The target is large ribosomal subunit protein bL21 from Planctomycetota.

Target sequence: MYAVIEDSGTQIKVAEGDTIRIDPRELPEDAKSLTFDRVVFMGEGVTAKVGAPYVEGASVEAEILEEGRAEKIEVVKFKRRKTYRRRRGHRQPYVEVKITKIAG

Starting nanobody (binder), numbered sequentially: DVQLVESGGGLVQPGGSLRLSCAASGRTSSINLQGWFRQAPGKEREFIGAIDLSLGITYYALSEKGRFTISRDNSKNTLYLQMNSLRPEDTAVYYCAAGLGGRSRRLGNWDYWGQGTLVTVSS

In silico complex, binder last:
């Protein structure tokens, strides 16, 4: 069984046991888990539930593993008559979660 | 402004269940975060969990470990806390709280608080 959740305007396909990275956000207090209430699709074999816009009664539970930053990537910019030597190191922040339950 | 009124507290036996309600009234359209806290005698106020209305995400503290469920009735502006498998250490005053800013770097800023409802778990 899998679900498609909506988080921060992005749709993410998930199954129980998956580890995913979601956009950074400030977690309230010392939160340790979260539930995605916006489930747009649930599928199991040939059976499907399609949200309008969300599947009522569906939810996806997850454990919060870490708040981190992705590995450094190089953003290279070139100008016509000079090479821009400085490569901008950028580490995209994220929150990493493990999907523990798909209910609905 | 915004007023929060908790209800549903009372005396319950260990292992029992209780559902708390938090009715919100006033200028509620600006609320993006609603949550539950509790405070046992002589202890600091403890976070239980919260709903981020802008993201559609419900957060929980570890201490509840699946015994507590937060839900909301949007048509009634009412937040719920379903508590199952209650233990004597769950005895506390339970508070509803609400906040205006969803993505503020100070997400722990709770602008409005209810007066609390007492839950006593005792044999």
């Amino acid at each position: 069984m899998y679900a498609v959740i909506e988080d921060s305007g992005t749709q993410i396909k998930v199954a129980e046991g998956d580890t995913i990275r979601i956009d950074p956000r400030e977690l309230p207090e010392d939160a340790k888990s979260l539930t995605f209430d916006r489930v747009v699709f649930m599928g199991e074999g040939v059976t499907a539930k399609v949200g309008a816009p969300y599947v009522e009664g569906a939810s996806v539970e997850a454990e919060i593993l870490e708040e981190g930053r992705a590995e450094k990537i190089e953003v290279v910019k070139f100008k016509r008559r000079k090479t821009y030597r400085r490569r901008r190191g950028h580490r995209q922040p994220y929150v990493e979660v493990k999907i523990t339950k798909i209910a609905g | 402004d915004v007023q929060l009124v908790e209800s549903g507290g009372g005396l319950v036996q260990p292992g029992g269940s209780l559902r708390l309600s938090c009715a919100a009234s006033g200028r509620t359209s600006s609320i993006n975060l609603q949550g539950w806290f509790r405070q046992a005698p002589g202890k600091e106020r403890e976070f239980i969990g919260a709903i981020d209305l802008s993201l559609g995400i419900t957060y929980y503290a570890l201490s509840e470990k699946g015994r507590f469920t937060i839900s909301r009735d949007n048509s009634k502006n009412t937040l719920y806390l379903q508590m199952n498998s209650l233990r004597p250490e769950d005895t506390a005053v339970y508070y509803c709280a609400a906040g205006l800013g969803g993505r503020s770097r100070r997400l722990g800023n709770w602008d409005y608080w209810g007066q609390g409802t007492l839950v006593t778990v005792s044999s």

All structures and outcomes here are computed predictions rather than measurements, and real binding may differ.

## Step 1

The starting nanobody, the first reference, receives R103N and L107I at two CDR3 positions without steady target contacts. Predicted affinity falls. N103 only grazes target E26, while binder F37, F47 and W110 lose their contacts with target E29, which may explain the decline.

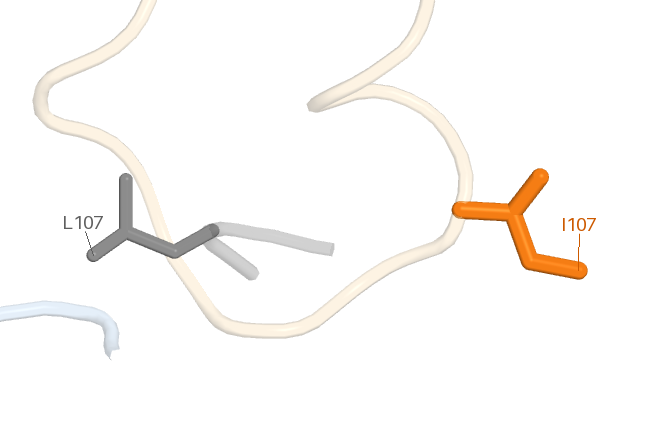
L107I, with no target residue near enough to draw; close-ups show old side chains in gray, new ones in orange and target residues in blue. Only one of the repeated predictions is pictured each time, with dashes for its possible hydrogen bonds; the description keeps to bonds found in a majority of the models.

## Step 2

G56H and I57V in CDR2 accompany G99A and R103S in CDR3. G56 shares a backbone hydrogen bond with target D37, I57 rests against target L34 and F36, and the other two lack steady contacts. The variant is superior by the score and becomes the reference. H56 keeps the backbone bond and adds packing and a hydrogen bond with target R38, while V57 retains F36. The R38 contact is a plausible cause, although no mutation is isolated.

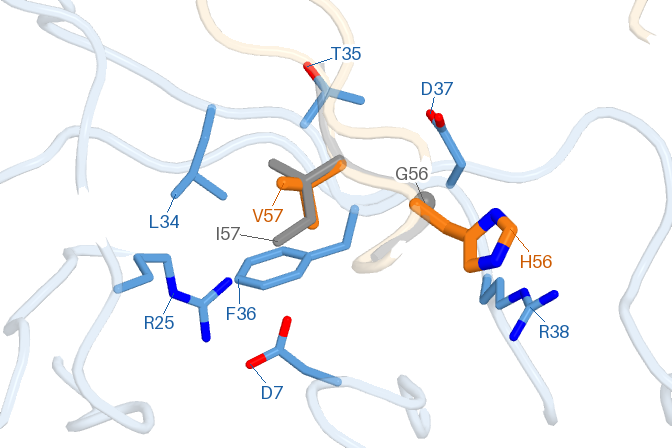
I57V and G56H beside target L34, F36, D37 and R38.

## Step 3

L55Q replaces a leucine lying against target S8 and R25, and T58I a threonine whose backbone pairs with target T35. The result is inferior by the score. The backbone pairing survives, but Q55 keeps only R25. Reduced packing or removal of the threonine hydroxyl near target D37 could be responsible.

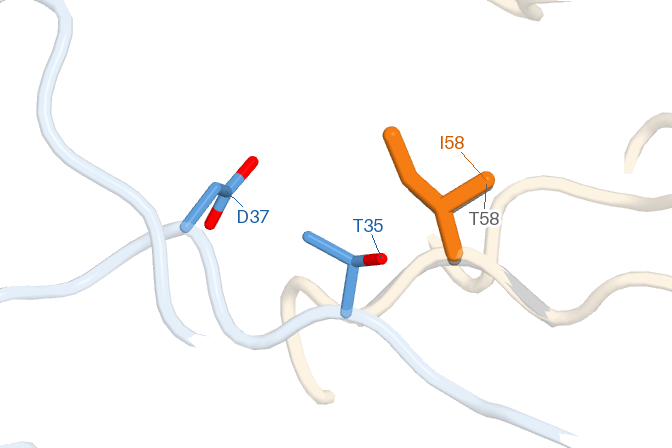
T58I with target T35 and D37.

## Step 4

The mutations are A50L, V57Y, T58H and L107K. V57 contacts target F36 and T58 pairs with target T35, while A50 and L107 brush target P28 and E29, respectively. Predicted affinity falls sharply, and no reliable binding arrangement emerges. Three enlarged CDR2 side chains may crowd the closely paired backbones.

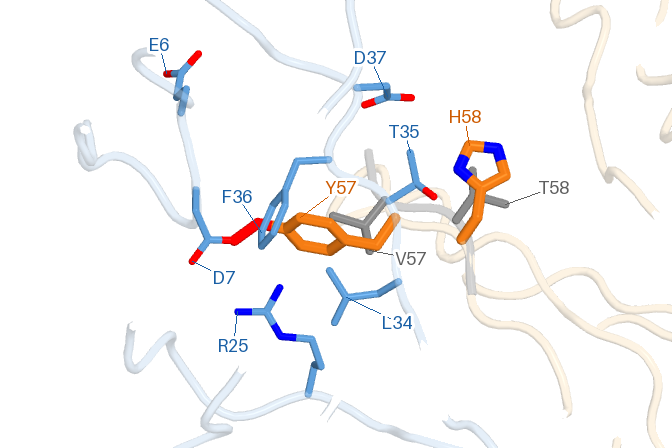
V57Y and T58H near target L34, T35, F36 and D37.

## Step 5

The reversions H56G and V57I are combined with A99S and S104G. H56 engages target D37 and R38, V57 meets target F36, and neither CDR3 residue has a steady partner. By the score, the variant is far inferior. I57 regains target L34, and the backbones of binder S54 and L55 bond to target R38, but the histidine's contacts with R38 disappear. This supports a role for H56 without proving it.

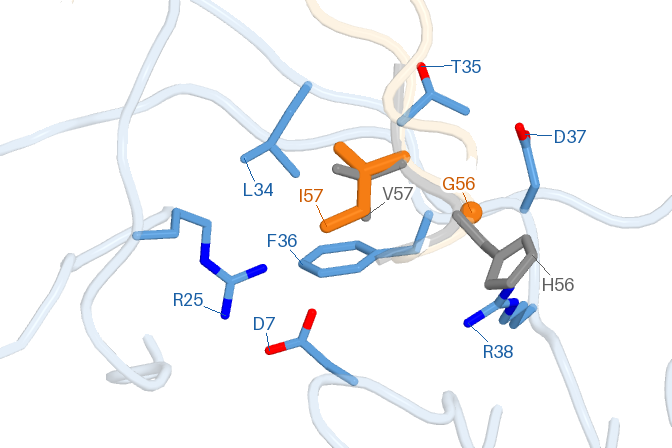
V57I and H56G alongside target L34, F36, D37 and R38.

## Step 6

I51R, L55D and Y59K all alter CDR2. I51 has no steady contact, L55 touches target S8 and R25, and Y59 lies against target L27, P28, A31 and L34. Predicted affinity falls steeply, and the binder cannot be placed with confidence. Lysine probably suits the largely nonpolar patch around position 59 poorly, though the other new charges may contribute.

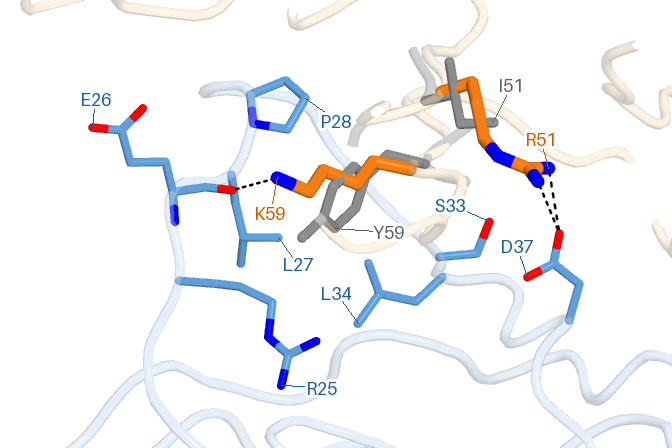
Y59K and I51R with target residues including L27, P28, L34 and D37.

## Step 7

This step combines L55K, R106I and L107S. L55 sits against target S8 and R25, while R106 and L107 skim target E29. Predicted affinity is essentially unchanged, and the reference stays. K55 hydrogen-bonds to S8 and still lies along R25, whereas I106 and S107 have no steady partners. The new bond may offset repulsion between the lysine and the arginine.

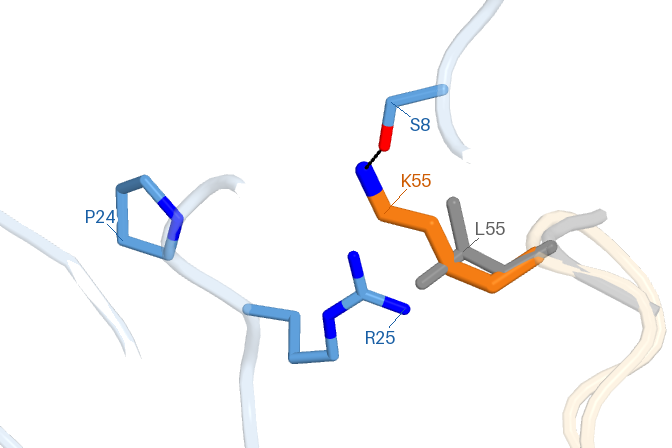
L55K beside target S8, P24 and R25.

## Step 8

A50F, L55Y, Y59R and R105E are introduced together. Y59 covers the nonpolar patch, L55 meets target S8 and R25, and A50 and R105 lightly touch target P28 and E26, respectively. The design is far inferior by the score, with no dependable model of the complex. Exchanging the ring at 59 for a charge is again a suspect, as is added bulk at 50.

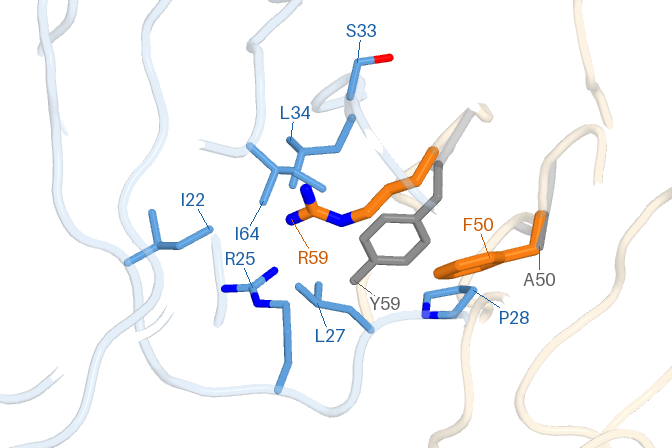
Y59R and A50F, overlaid on the reference pose, near target L27, P28, L34 and I64.

## Step 9

L33F in CDR1 joins V57T and L107I. V57 contacts target F36, while L33 and L107 just reach target P28 and E29, respectively. Predicted affinity falls. F33 packs against target E26 and P28, T57 keeps F36, and I107 contacts E26 and pairs with the backbone of target L27 and E29. However, binder H56 loses its backbone bond to target D37 and binder L55 leaves target S8, losses that may outweigh the gains.

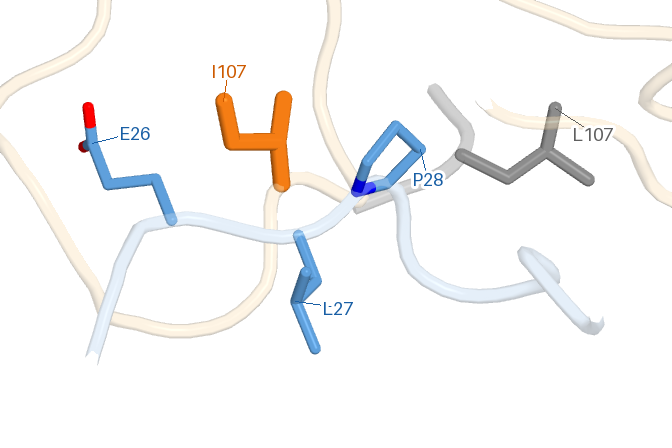
L107I with target E26, L27 and P28, the old binder overlaid on the new pose.

## Step 10

I51D and R106Y replace an isoleucine without steady target contact and an arginine that grazes target E29. This pair is inferior by the score. Neither new residue engages the target, and binder L55 loses target S8. The contacts explain little; a charge at the normally inward-facing position 51 might unsettle CDR2.

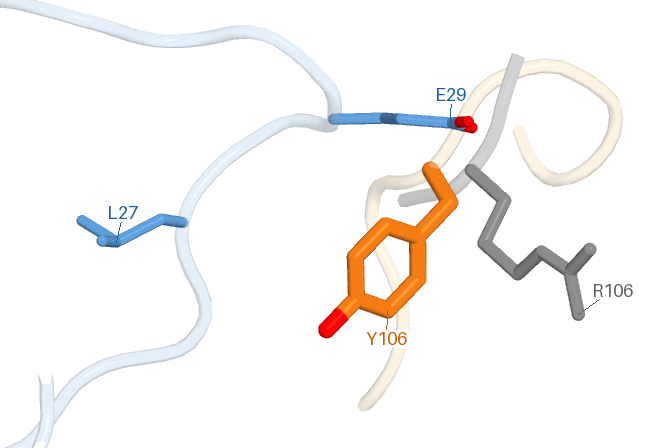
R106Y near target L27 and E29.

## Step 11

The mutations L55N, Y59F and R105Y affect the packing against target S8 and R25, the cover of the nonpolar patch and a faint contact with target E26, respectively. A large fall in predicted affinity follows, and the binding arrangement is uncertain. Phenylalanine preserves the ring, so the tyrosine hydroxyl may matter, but either accompanying mutation could be the cause.

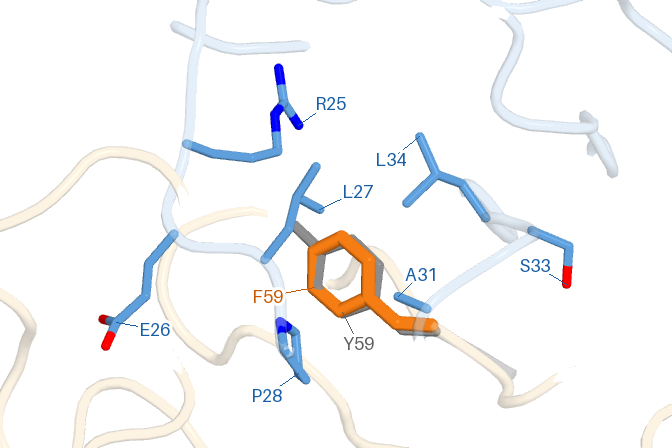
Y59F among target L27, P28, A31 and L34.

## Step 12

H56D and V57Y change adjacent residues that together contact target F36, D37 and R38. The variant proves far inferior by the score and yields no trustworthy placement. Aspartate could complement target R38 but may be repelled by target D37, and tyrosine, also present in step 4, may be too large for position 57.

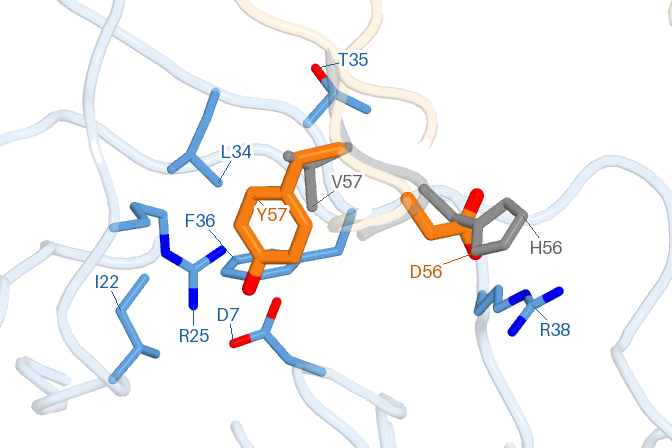
V57Y and H56D, overlaid on the reference pose, near target L34, F36 and R38.

## Step 13

I51V, V57F and R106K are tested together. V57 rests on target F36, R106 brushes target E29, and I51 has no steady partner. Predicted affinity falls markedly, leaving the complex without a reliable model. Since the other two mutations are conservative, aromatic bulk at 57 is the likeliest explanation.

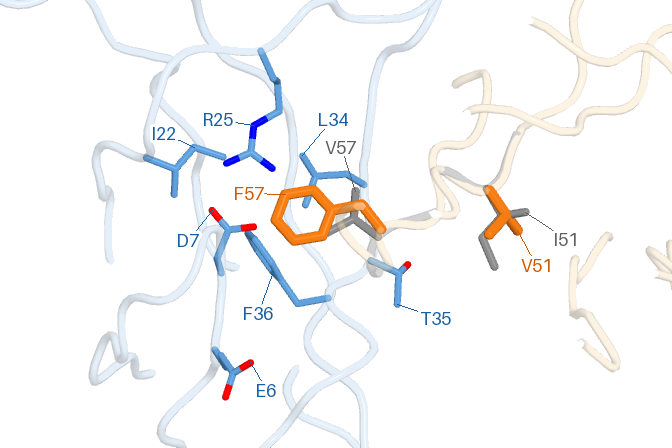
V57F and I51V, overlaid on the reference pose, near target R25, L34 and F36.

## Step 14

S54R and N109S, at positions lacking steady contacts, accompany V57T and L107I. V57 meets target F36, and L107 skims target E29. The variant is about level by the score and is not carried forward. T57 keeps F36, I107 packs against target E26 and L27 and repeats the backbone pairing of step 9, and binder Y59 gains target R25. R54 and S109 remain unengaged. These gains may be balanced by a cost of polar threonine at 57.

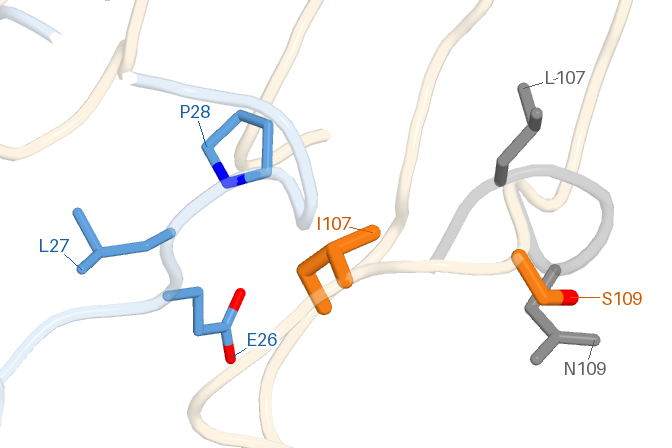
L107I and N109S with target E26, L27 and P28, the old binder overlaid on the new pose.

## Step 15

S54R and S104A replace two serines, neither in steady contact with the target. Predicted affinity rises, and this design succeeds that of step 2 as the reference. Neither new side chain engages the target, although binder Y59 gains target R25. That contact also appears in step 14 without a net benefit, so the contacts leave the rise unexplained.

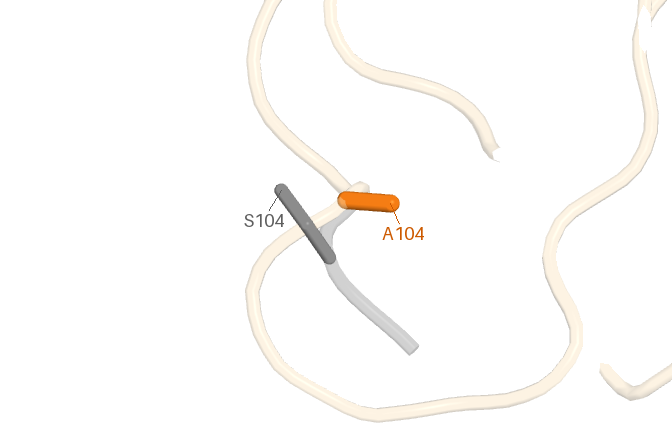
S104A, with no target residue near enough to draw.

## Step 16

Y59A, R106H and L107H are applied to the new reference. There Y59 contacts target R25, L27, P28, A31 and L34, while R106 rests against target E29 and L107 grazes it. The outcome is far inferior by the score. H107 hydrogen-bonds to target D30, but A59 and H106 make only glancing contacts. Loss of the tyrosine's broad packing surface probably dominates.

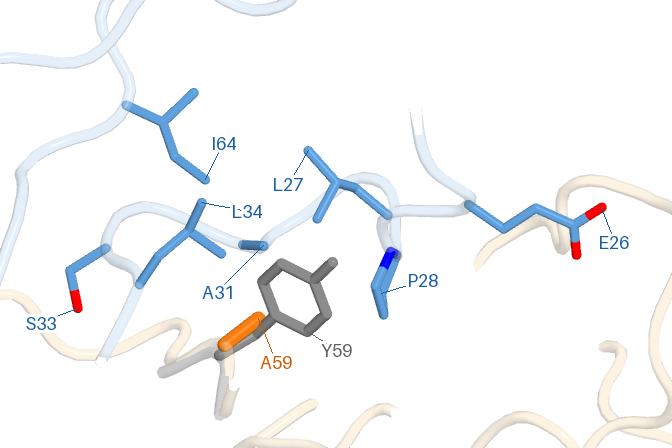
Y59A with target L27, P28, A31, S33 and L34.

## Step 17

N32H, L33F and Q34E alter CDR1, where N32 and L33 lightly touch target E26 and Q34 has no steady contact. The variant is superior by the score and becomes the reference. F33 packs against target E26 and P28, H32 still only grazes E26, and E34 stays unengaged. Binder T58 gains a hydrogen bond to target D37, and binder Y59 and L107 gain target I64 and E26, respectively, while some packing on target R25, P28 and E29 is lost. The F33 ring plausibly helps, but step 9 shows that it does not guarantee a gain.

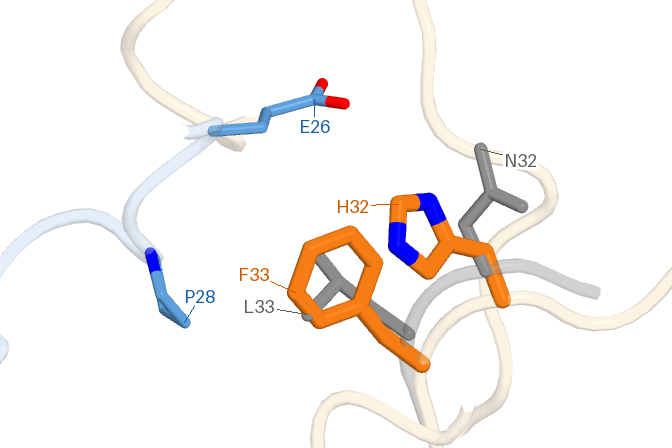
L33F and N32H beside target E26 and P28.

## Final design

The step 17 design is the best overall and far superior to the start by the score. It carries N32H, L33F, Q34E, S54R, G56H, I57V, G99A, R103S and S104A, and its interface is predicted with confidence.

Final sequence: DVQLVESGGGLVQPGGSLRLSCAASGRTSSIHFEGWFRQAPGKEREFIGAIDLRLHVTYYALSEKGRFTISRDNSKNTLYLQMNSLRPEDTAVYYCAAALGGSARRLGNWDYWGQGTLVTVSS

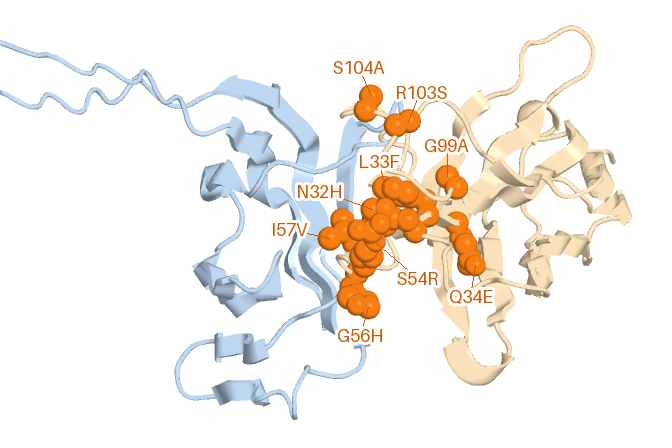
The final complex, with the target in pale blue, the binder in pale orange and side chains that differ from the start as orange spheres.

The predictions favor a binder whose backbone at H56, T58 and Y60 pairs with target D37, T35 and K32/S33, respectively. CDR3 adds backbone bonds to target E26, L27 and E29, and a salt bridge from binder R106 to target E67.

Among binder side chains, they favor tyrosine at 59 over target L27, P28, A31, L34 and I64, with the rings of F33 and F47 also against P28. Histidine at 56 suits target R38, and compact valine at 57 fits against target L34 and F36. Position 55 appears to need an aliphatic stretch along target R25, supplied by leucine or tolerably by lysine.

The predictions disfavor replacing Y59 or T58, placing an aromatic residue at 57, enlarging A50 and introducing a charge at 51. Each of these cautions is inferred from variants carrying more than one mutation.